# Mutating a minibinder against a DUF596 domain-containing protein

The target was a DUF596 domain-containing protein from Roseateles sp.

Target sequence: MKQERYEWIRDSSEGMELDAVWDYVMEDACTFEDRKALFLHVLERLLREGNIKLIHMDTDIPMRGTVKEQIQQFSDAFPKTMDEMDLGEGNGIGLWFLTEQCPGGSAWQVPPLTGDQLPE

Starting binder sequence: GWEKHKEVLKELESEEVEIEAREAPWGLKVTIRIKGLSELPIEERFRKIREAAEKVKKELEEVAPPSIKPTLYIVRERKKNPVAVIVLQQ

Predicted starting complex, target first:
């Protein structure tokens, strides 16, 4: 992903839930698998650069583990198909991110933090 | 644009009903949450969110161009309260 494209996605999704990132990588991917990979790449960058923390949405407690471990939790839980991502409703709108199966949600940091807040 | 839709959505908000509109590459995503649902049995929570969401969907149909039909989805959010999502796809 080009740096300018990442920066646009970061800035456009600031303050929003993770399904915004899923929406914004749509135009950069031709397949569900490519879109999943781009989403996880952007999520990892947002975490390492200190723009977000991942939290458990019921408690607001930060997700445990390194950035890599948190990305792995998302990858393991991630839908296998577009139909599963959209709860059988189709069209790539990212309903799964709003469900209990999603491991966590974004808490946007103000001002942006460095990646040294996350254990490696 | 989506300006008229956002104006209608603002007027439909209340202290109880929260409505968020987000522009996406494919159109407009509208998220509806109702406060205080945790006090109700689960079936009543879904009835209440559906009633609010159908009203919003109807109002959006009156503003949307004929070629853009709102589609309603109801999902269970992490705190077991339902959320409604209405999408308008270009």
């Amino acid at each position: 992903m080009k740096q300018e494209r990442y920066e646009w996605i970061r800035d456009s999704s600031e303050g929003m839930e993770l399904d915004a990132v899923w929406d914004y990588v749509m135009e950069d991917a031709c397949t569900f698998e490519d879109r999943k990979a781009l989403f996880l790449h952007v999520l990892e960058r947002l975490l390492r650069e200190g723009n977000i923390k991942l939290i458990h949405m019921d408690t607001d407690i930060p997700m445990r583990g390194t950035v890599k471990e948190q990305i792995q939790q998302f990858s393991d839980a991630f839908p296998k198909t577009m139909d599963e991502m959209d709860l059988g409703e189709g069209n790539g709108i990212g309903l799964w991110f709003l469900t209990e199966q999603c491991p966590g949600g974004s808490a946007w940091q103000v001002p942006p933090l460095t990646g040294d807040q996350l254990p490696e | 644009g989506w300006e008229k839709h956002k104006e209608v959505l603002k007027e439909l908000e209340s202290e109880e009903v929260e409505i968020e509109a987000r522009e996406a590459p494919w159109g407009l995503k509208v998220t509806i949450r109702i406060k205080g649902l945790s006090e109700l049995p689960i079936e009543e929570r879904f009835r209440k969110i559906r009633e609010a969401a159908e009203k919003v969907k109807k109002e959006l149909e009156e503003v949307a161009p004929p070629s853009i039909k709102p589609t309603l989805y109801i999902v269970r959010e992490r705190k077991k309260n339902p959320v409604a999502v209405i999408v308008l796809q270009q």

All structures and binding outcomes described here were predicted by computation, and none was measured in an assay.

## Strand 3 and the loop that follows it

The first mutant changed E to D at position 77 of the binder, and predicted binding was essentially unaltered. E77 sat in a loop close to the target's E17, an unfavorable pairing of negative charges. The shorter D77 no longer showed that pairing and only grazed the target's L98 and E100. Any relief of repulsion was apparently too small to matter, so the starting design remained the current lead.

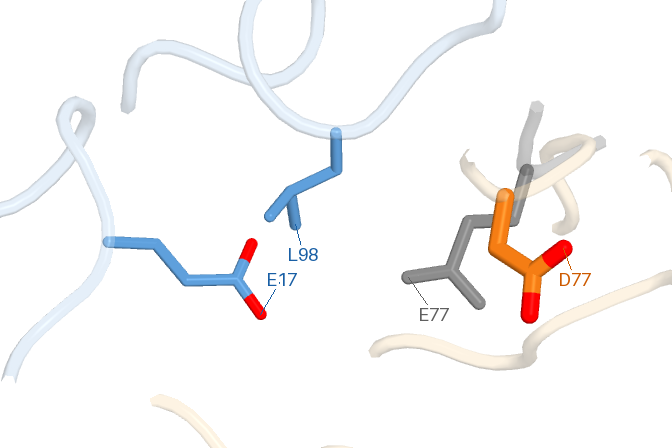
E to D at binder position 77 near target E17 and L98, with the old side chain in gray, the new one in orange and target residues in blue. The close-ups each come from a single predicted structure, whose polar contacts are dashed; the text follows the consensus of the predictions, so the two can differ.

When V to K at position 75 and R to N at position 76 were introduced together, predicted binding weakened. V75, on strand 3, had packed against the target's L98, while R76 in the loop had only brushed target L98, T99 and E100. The mutant could not be placed reliably on the target, so its contacts were unknown. A charged lysine is a plausible misfit against leucine, but the effects of the two mutations could not be separated, and both were dropped.

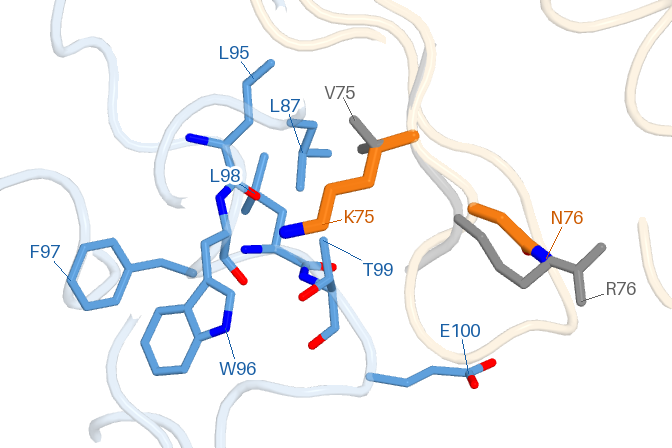
V to K at position 75 and R to N at position 76, laid onto the earlier design's pose, with target residues including L95, L98, T99 and E100.

With R to K at position 78, predicted affinity held steady. The loop arginine had rested against the target's M57, whereas the lysine kept the positive charge but made only a glancing contact with target E100. The M57 contact therefore seemed to contribute little. The current lead was retained.

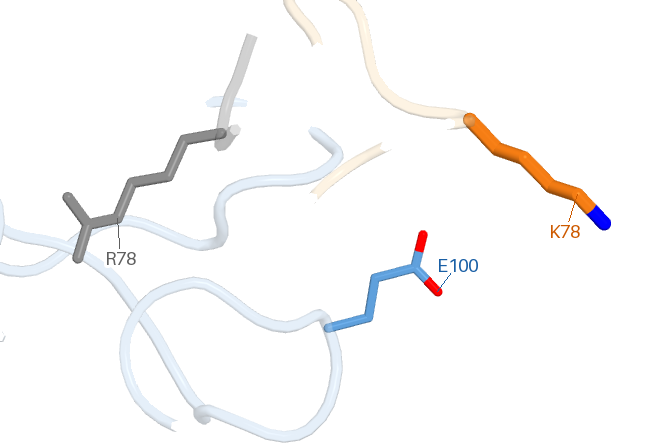
R to K at position 78 beside target E100, with the old binder laid onto the new pose.

## Strand 1 and the loops facing the target

Changing A to D at position 24 lowered predicted binding. A24 lay in the loop between strands 1 and 2, packed against D23 on a target helix. No dependable pose emerged for the mutant, and it was set aside. The likely difficulty was electrostatic: a small, neutral side chain can sit beside an aspartate, whereas another carboxylate would be repelled.

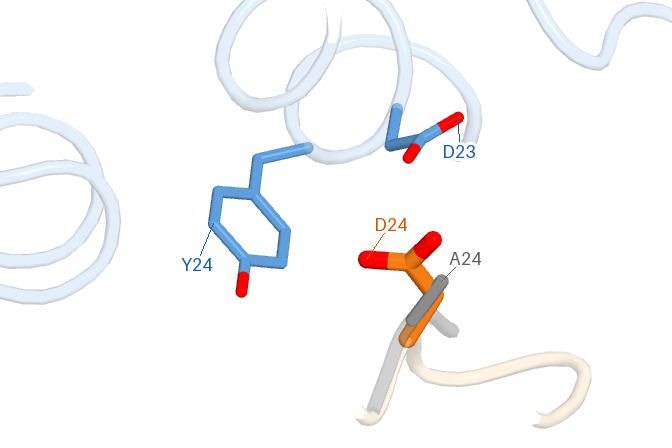
A to D at position 24, laid onto the earlier design's pose near target D23 and Y24.

The next mutant combined R to F at position 22 with W to N at position 26, and was predicted to bind worse. R22, on strand 1, had lain against the target's M16 and A20 and formed a salt bridge with its D19. W26, in the adjoining loop, had hydrogen bonded to target D23 and packed on target D23, M26 and I93. Phenylalanine cannot pair with an acid as arginine does, and asparagine offers little of tryptophan's nonpolar surface. Either loss could have been responsible, and the mutant's placement was too uncertain to tell. Neither mutation was kept.

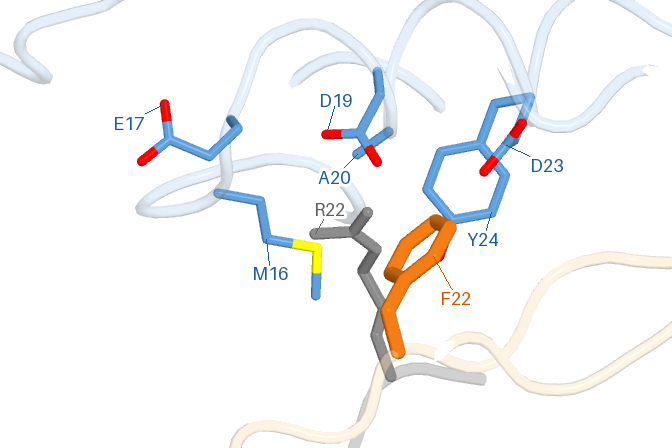
R to F at position 22, with target residues including M16, D19, A20 and D23.

For R to Y at position 78, predicted affinity did not depart from that of the current lead. The tyrosine packed on the target's E100 where arginine had packed on its M57, and the binder's K80 gained a hydrogen bond to the backbone of target M57. Since both lysine and an uncharged aromatic residue were tolerated, this loop position appeared undemanding. The lead stayed as it was.

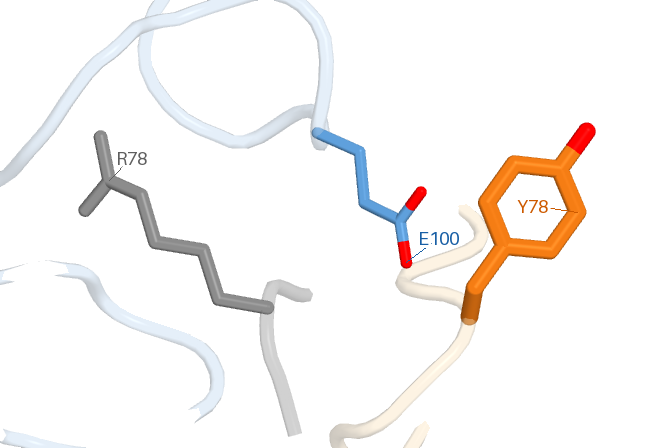
R to Y at position 78 beside target E100, with the old binder laid onto the new pose.

Following R to S at position 22 together with R to H at position 78, predicted binding was reduced. No trustworthy pose showed what replaced the arginines' contacts with target M16, D19 and A20 at the first site and target M57 at the second. Serine is probably too short to span the surface R22 had covered. The earlier tolerance at position 78 pointed suspicion toward position 22, although histidine had not been tested alone at 78. The pair was discarded.

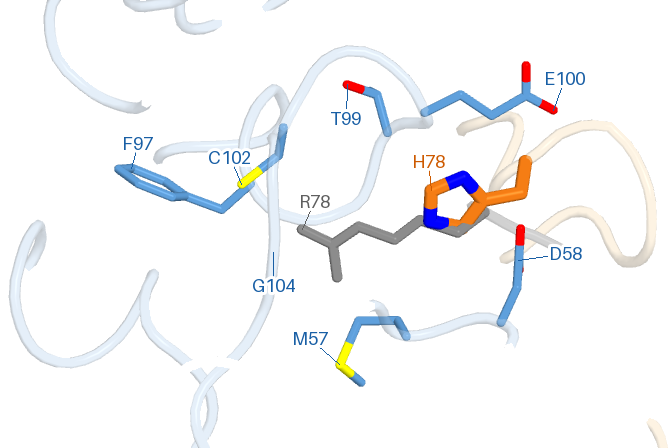
R to H at position 78, laid onto the earlier design's pose, with target residues including M57, D58, T99 and E100.

## Strands 1, 2 and 4 and the loop at positions 25 and 26

When K to N at position 29 was introduced into the current lead, predicted binding weakened. From strand 2, K29 had formed salt bridges with the target's D19 and D23 and a hydrogen bond to the backbone of its I93. The mutant had no well-defined binding mode and was not kept. Asparagine can donate hydrogen bonds, but it is short and neutral, which suggested that this site needed reach, positive charge or both.

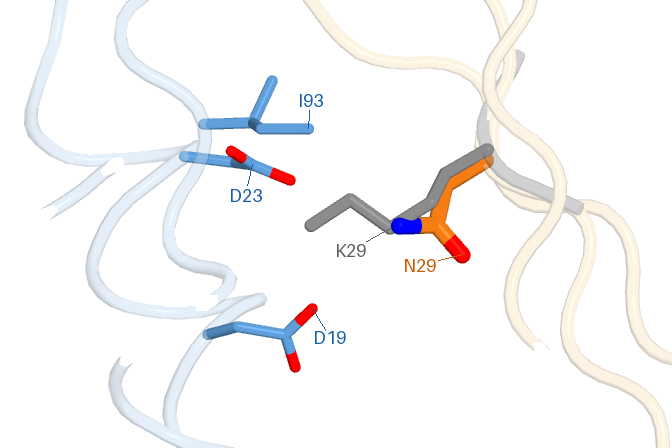
K to N at position 29, with target D19, D23 and I93.

With R to I at position 22 as the only mutation, predicted affinity went down. The mutant could not be positioned with any certainty, and arginine was retained. Isoleucine might have suited the nonpolar target residues M16 and A20, but it had no polar group to offer the acidic D19 and D23 on the target's helix. Hydrophobic bulk alone thus seemed insufficient here.

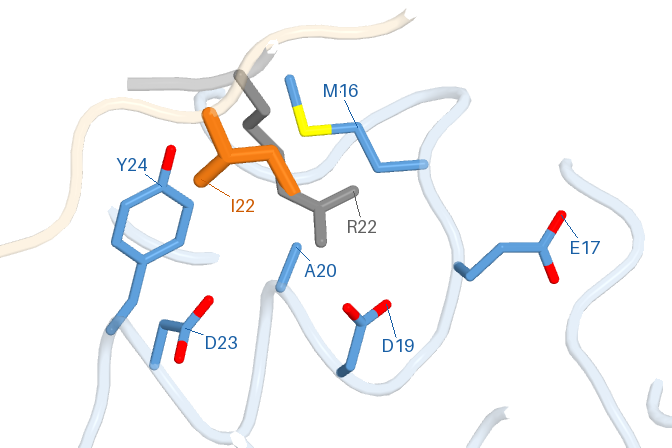
R to I at position 22, with target residues including M16, D19, A20 and D23.

Changing P to L at position 25 left predicted binding about where it was. The loop proline had packed on the target's D23, M26 and E27. Leucine kept only the E27 contact, and the binder's W26 also stopped packing on target D23. These losses carried no evident cost, but nothing was gained, and proline stayed.

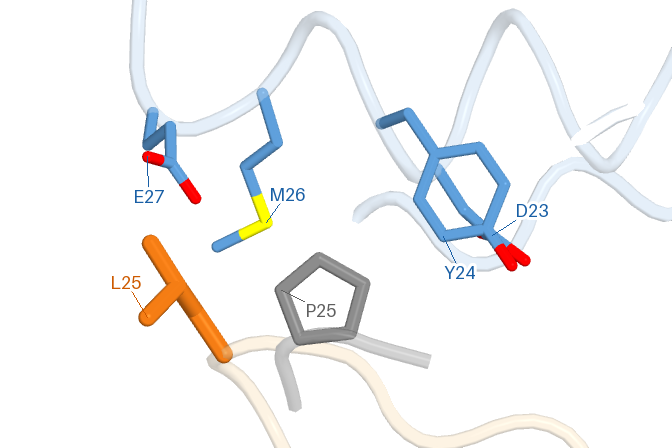
P to L at position 25, with target D23, Y24, M26 and E27.

The mutant with Y in place of V at position 85 was predicted to be a worse binder. V85, on strand 4, had packed against the target's L95, a simple pairing of aliphatic side chains. Tyrosine is much larger and may have crowded this helical part of the target, though without a credible pose a clash remained a conjecture. Valine was kept.

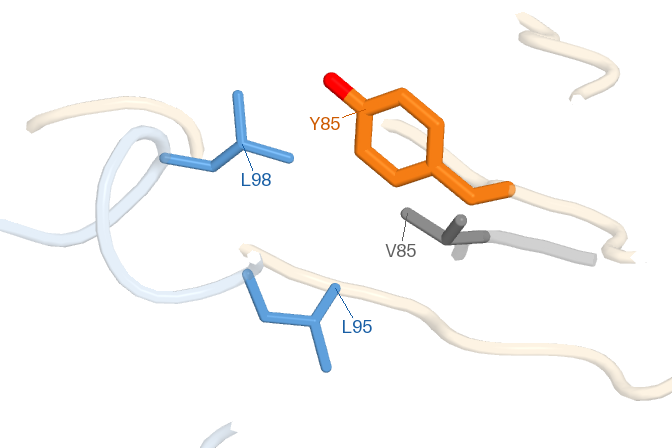
V to Y at position 85, with target L95 and L98.

For K to R at position 29 combined with R to K at position 78, predicted affinity was on a par with the current lead. R29 preserved the salt bridge to target D19 and the hydrogen bond to the backbone of target I93, but lacked the bridge to target D23. K78 here packed on target M57, as the arginine had, and the binder's V75 picked up a contact with target T99. Set beside the asparagine mutant, this suggested that a long, positive side chain was what mattered at position 29. The lead was unchanged.

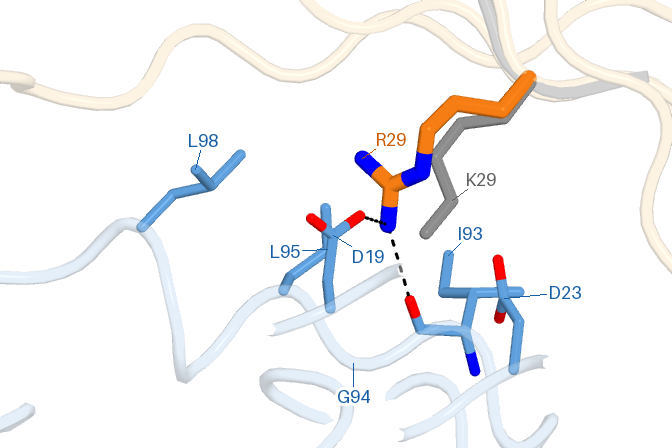
K to R at position 29, with target residues including D19, D23 and I93.

Following P to I at position 25, predicted binding was essentially unaltered. Isoleucine retained proline's packing on the target's M26 and E27 but not on its D23, and the binder's W26 lost its hydrogen bond to that aspartate. Position 25 evidently accepted several nonpolar shapes, and the tryptophan's hydrogen bond looked dispensable. This mutation was not carried forward.

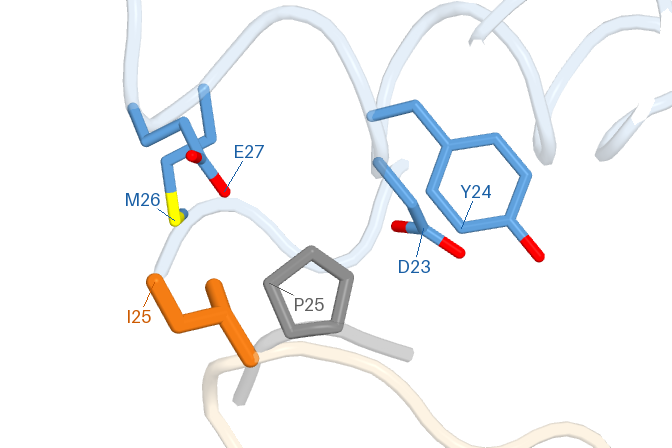
P to I at position 25, with target D23, Y24, M26 and E27.

When W to F at position 26 was introduced, predicted binding improved, and the mutant became the current lead. Phenylalanine still packed on the target's D23 and I93, while giving up tryptophan's hydrogen bond to D23 and its contact with target M26. The binder's K29 gained packing against target I93. The smaller ring may have let this region settle more closely while still providing a nonpolar face, something asparagine would have lacked.

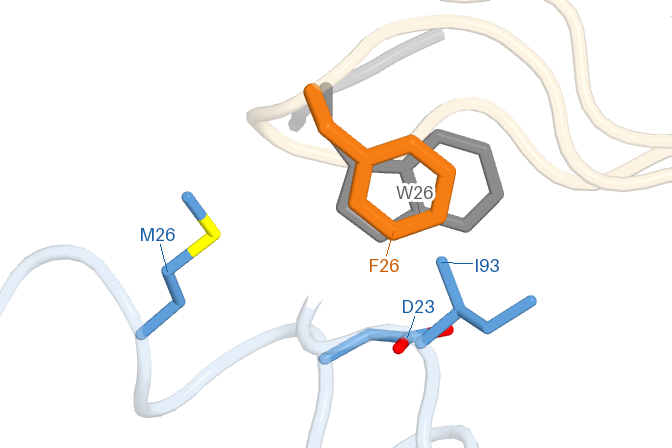
W to F at position 26, with target D23, M26 and I93.

## Strand 3 and the end of strand 1

With T to K at position 71, predicted affinity went up. Neither residue at this strand 3 position made a persistent contact with the target, so the contacts did not explain the gain. Added positive charge might have favored an acidic partner from a distance, but that was speculation. The mutation joined F26 in the current lead.

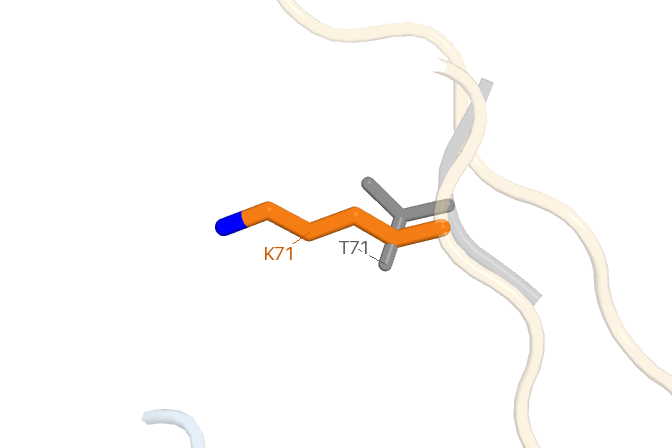
T to K at position 71, with no target residue near enough to be drawn.

Changing E to L at position 20 and A to P at position 24 together raised predicted binding. On strand 1, E20 had scarcely reached the target's M16, whereas L20 packed against it. P24 rested on target D23, as the alanine had. Elsewhere, the binder's F26 lost its packing on target D23, and its K29 lost its packing on target I93. Leucine is a natural partner for methionine, and proline may have stiffened the loop without adding a negative charge, but neither could be credited alone. Both passed into the current lead.

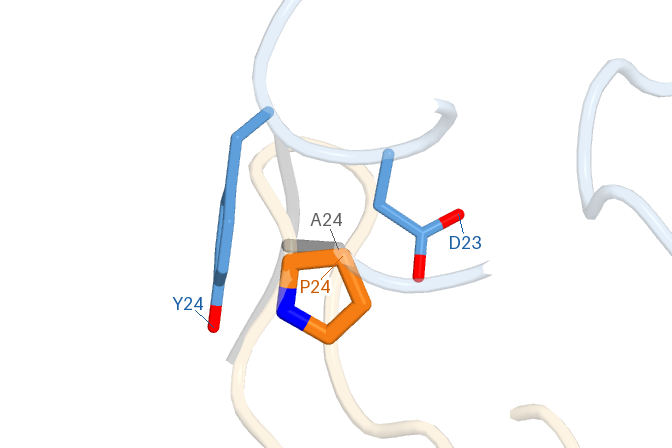
A to P at position 24, with target D23 and Y24.

The mutant with H in place of R at position 22 was predicted to bind far better, and it took over as the current lead. In the preceding lead, R22 had packed on the target's M16 and A20, formed salt bridges with its D19 and D23, and hydrogen bonded to its Y24. H22 kept the M16 and A20 packing, packed on Y24 as well, and hydrogen bonded to D23. The binder's E23 also gained a backbone hydrogen bond to target Y24.

Salt bridges from position 22 were therefore not required, at least in this background. Histidine probably succeeded by combining a compact ring for packing with a polar group for the target's acidic helix. Isoleucine and phenylalanine lack the polar group and serine lacks the packing surface, although those residues were tried in the starting design, and only isoleucine on its own.

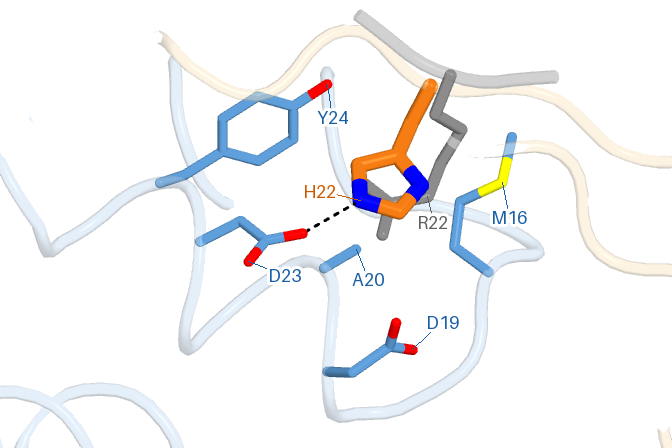
R to H at position 22, with target M16, D19, A20, D23 and Y24.

## The interface as a whole

The best design carried E to L at position 20, R to H at position 22, A to P at position 24, W to F at position 26 and T to K at position 71. It was predicted to bind far better than the starting design, with a confidently modelled interface.

Final binder sequence: GWEKHKEVLKELESEEVEILAHEPPFGLKVTIRIKGLSELPIEERFRKIREAAEKVKKELEEVAPPSIKPKLYIVRERKKNPVAVIVLQQ

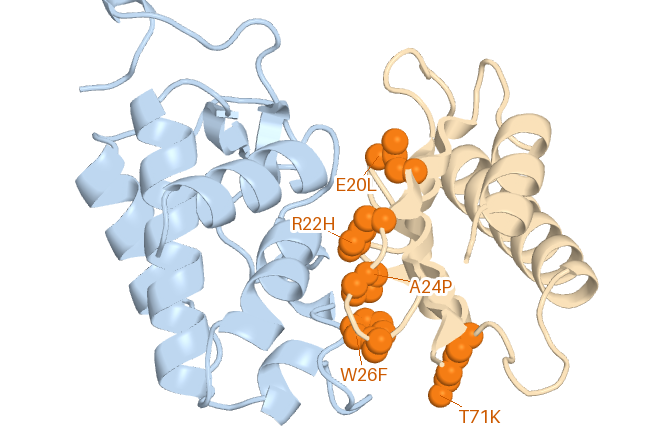
The final complex, with the target in pale blue, the binder in pale orange and the side chains that differ from the start as orange spheres.

Around the target's M16 and the helix bearing D19 to E27, the predictions favored close packing combined with well-placed polar groups. Binder position 22 did best with histidine, which both packed and hydrogen bonded, and position 29 called for a long, positive side chain to meet the target's aspartates and the backbone of its I93. Leucine at binder position 20, facing target M16, and proline at 24 were favored as a pair. Position 26 preferred phenylalanine, which in the final model lay against target M26, while position 25 accepted proline, leucine or isoleucine.

The other main surface was formed by the target's I93, L95 and L98, met in the final model by the binder's nonpolar or aromatic Y73, V75 and V87. Binder R33 and K79 formed salt bridges with target E17 and E100, and binder Q89 packed on target N91. Of these binder positions only 75 was mutated, so the others' importance rested on the model alone. Positions 77 and 78 offered little leverage, and lysine was favored at 71 without a direct contact.

The predictions argued against an acidic residue at binder position 24, a purely hydrophobic one at 22, a short neutral one at 29 and a bulky aromatic one at 85. Serine at 22, asparagine at 26 and lysine at 75 were also suspect, though each was seen only alongside another mutation.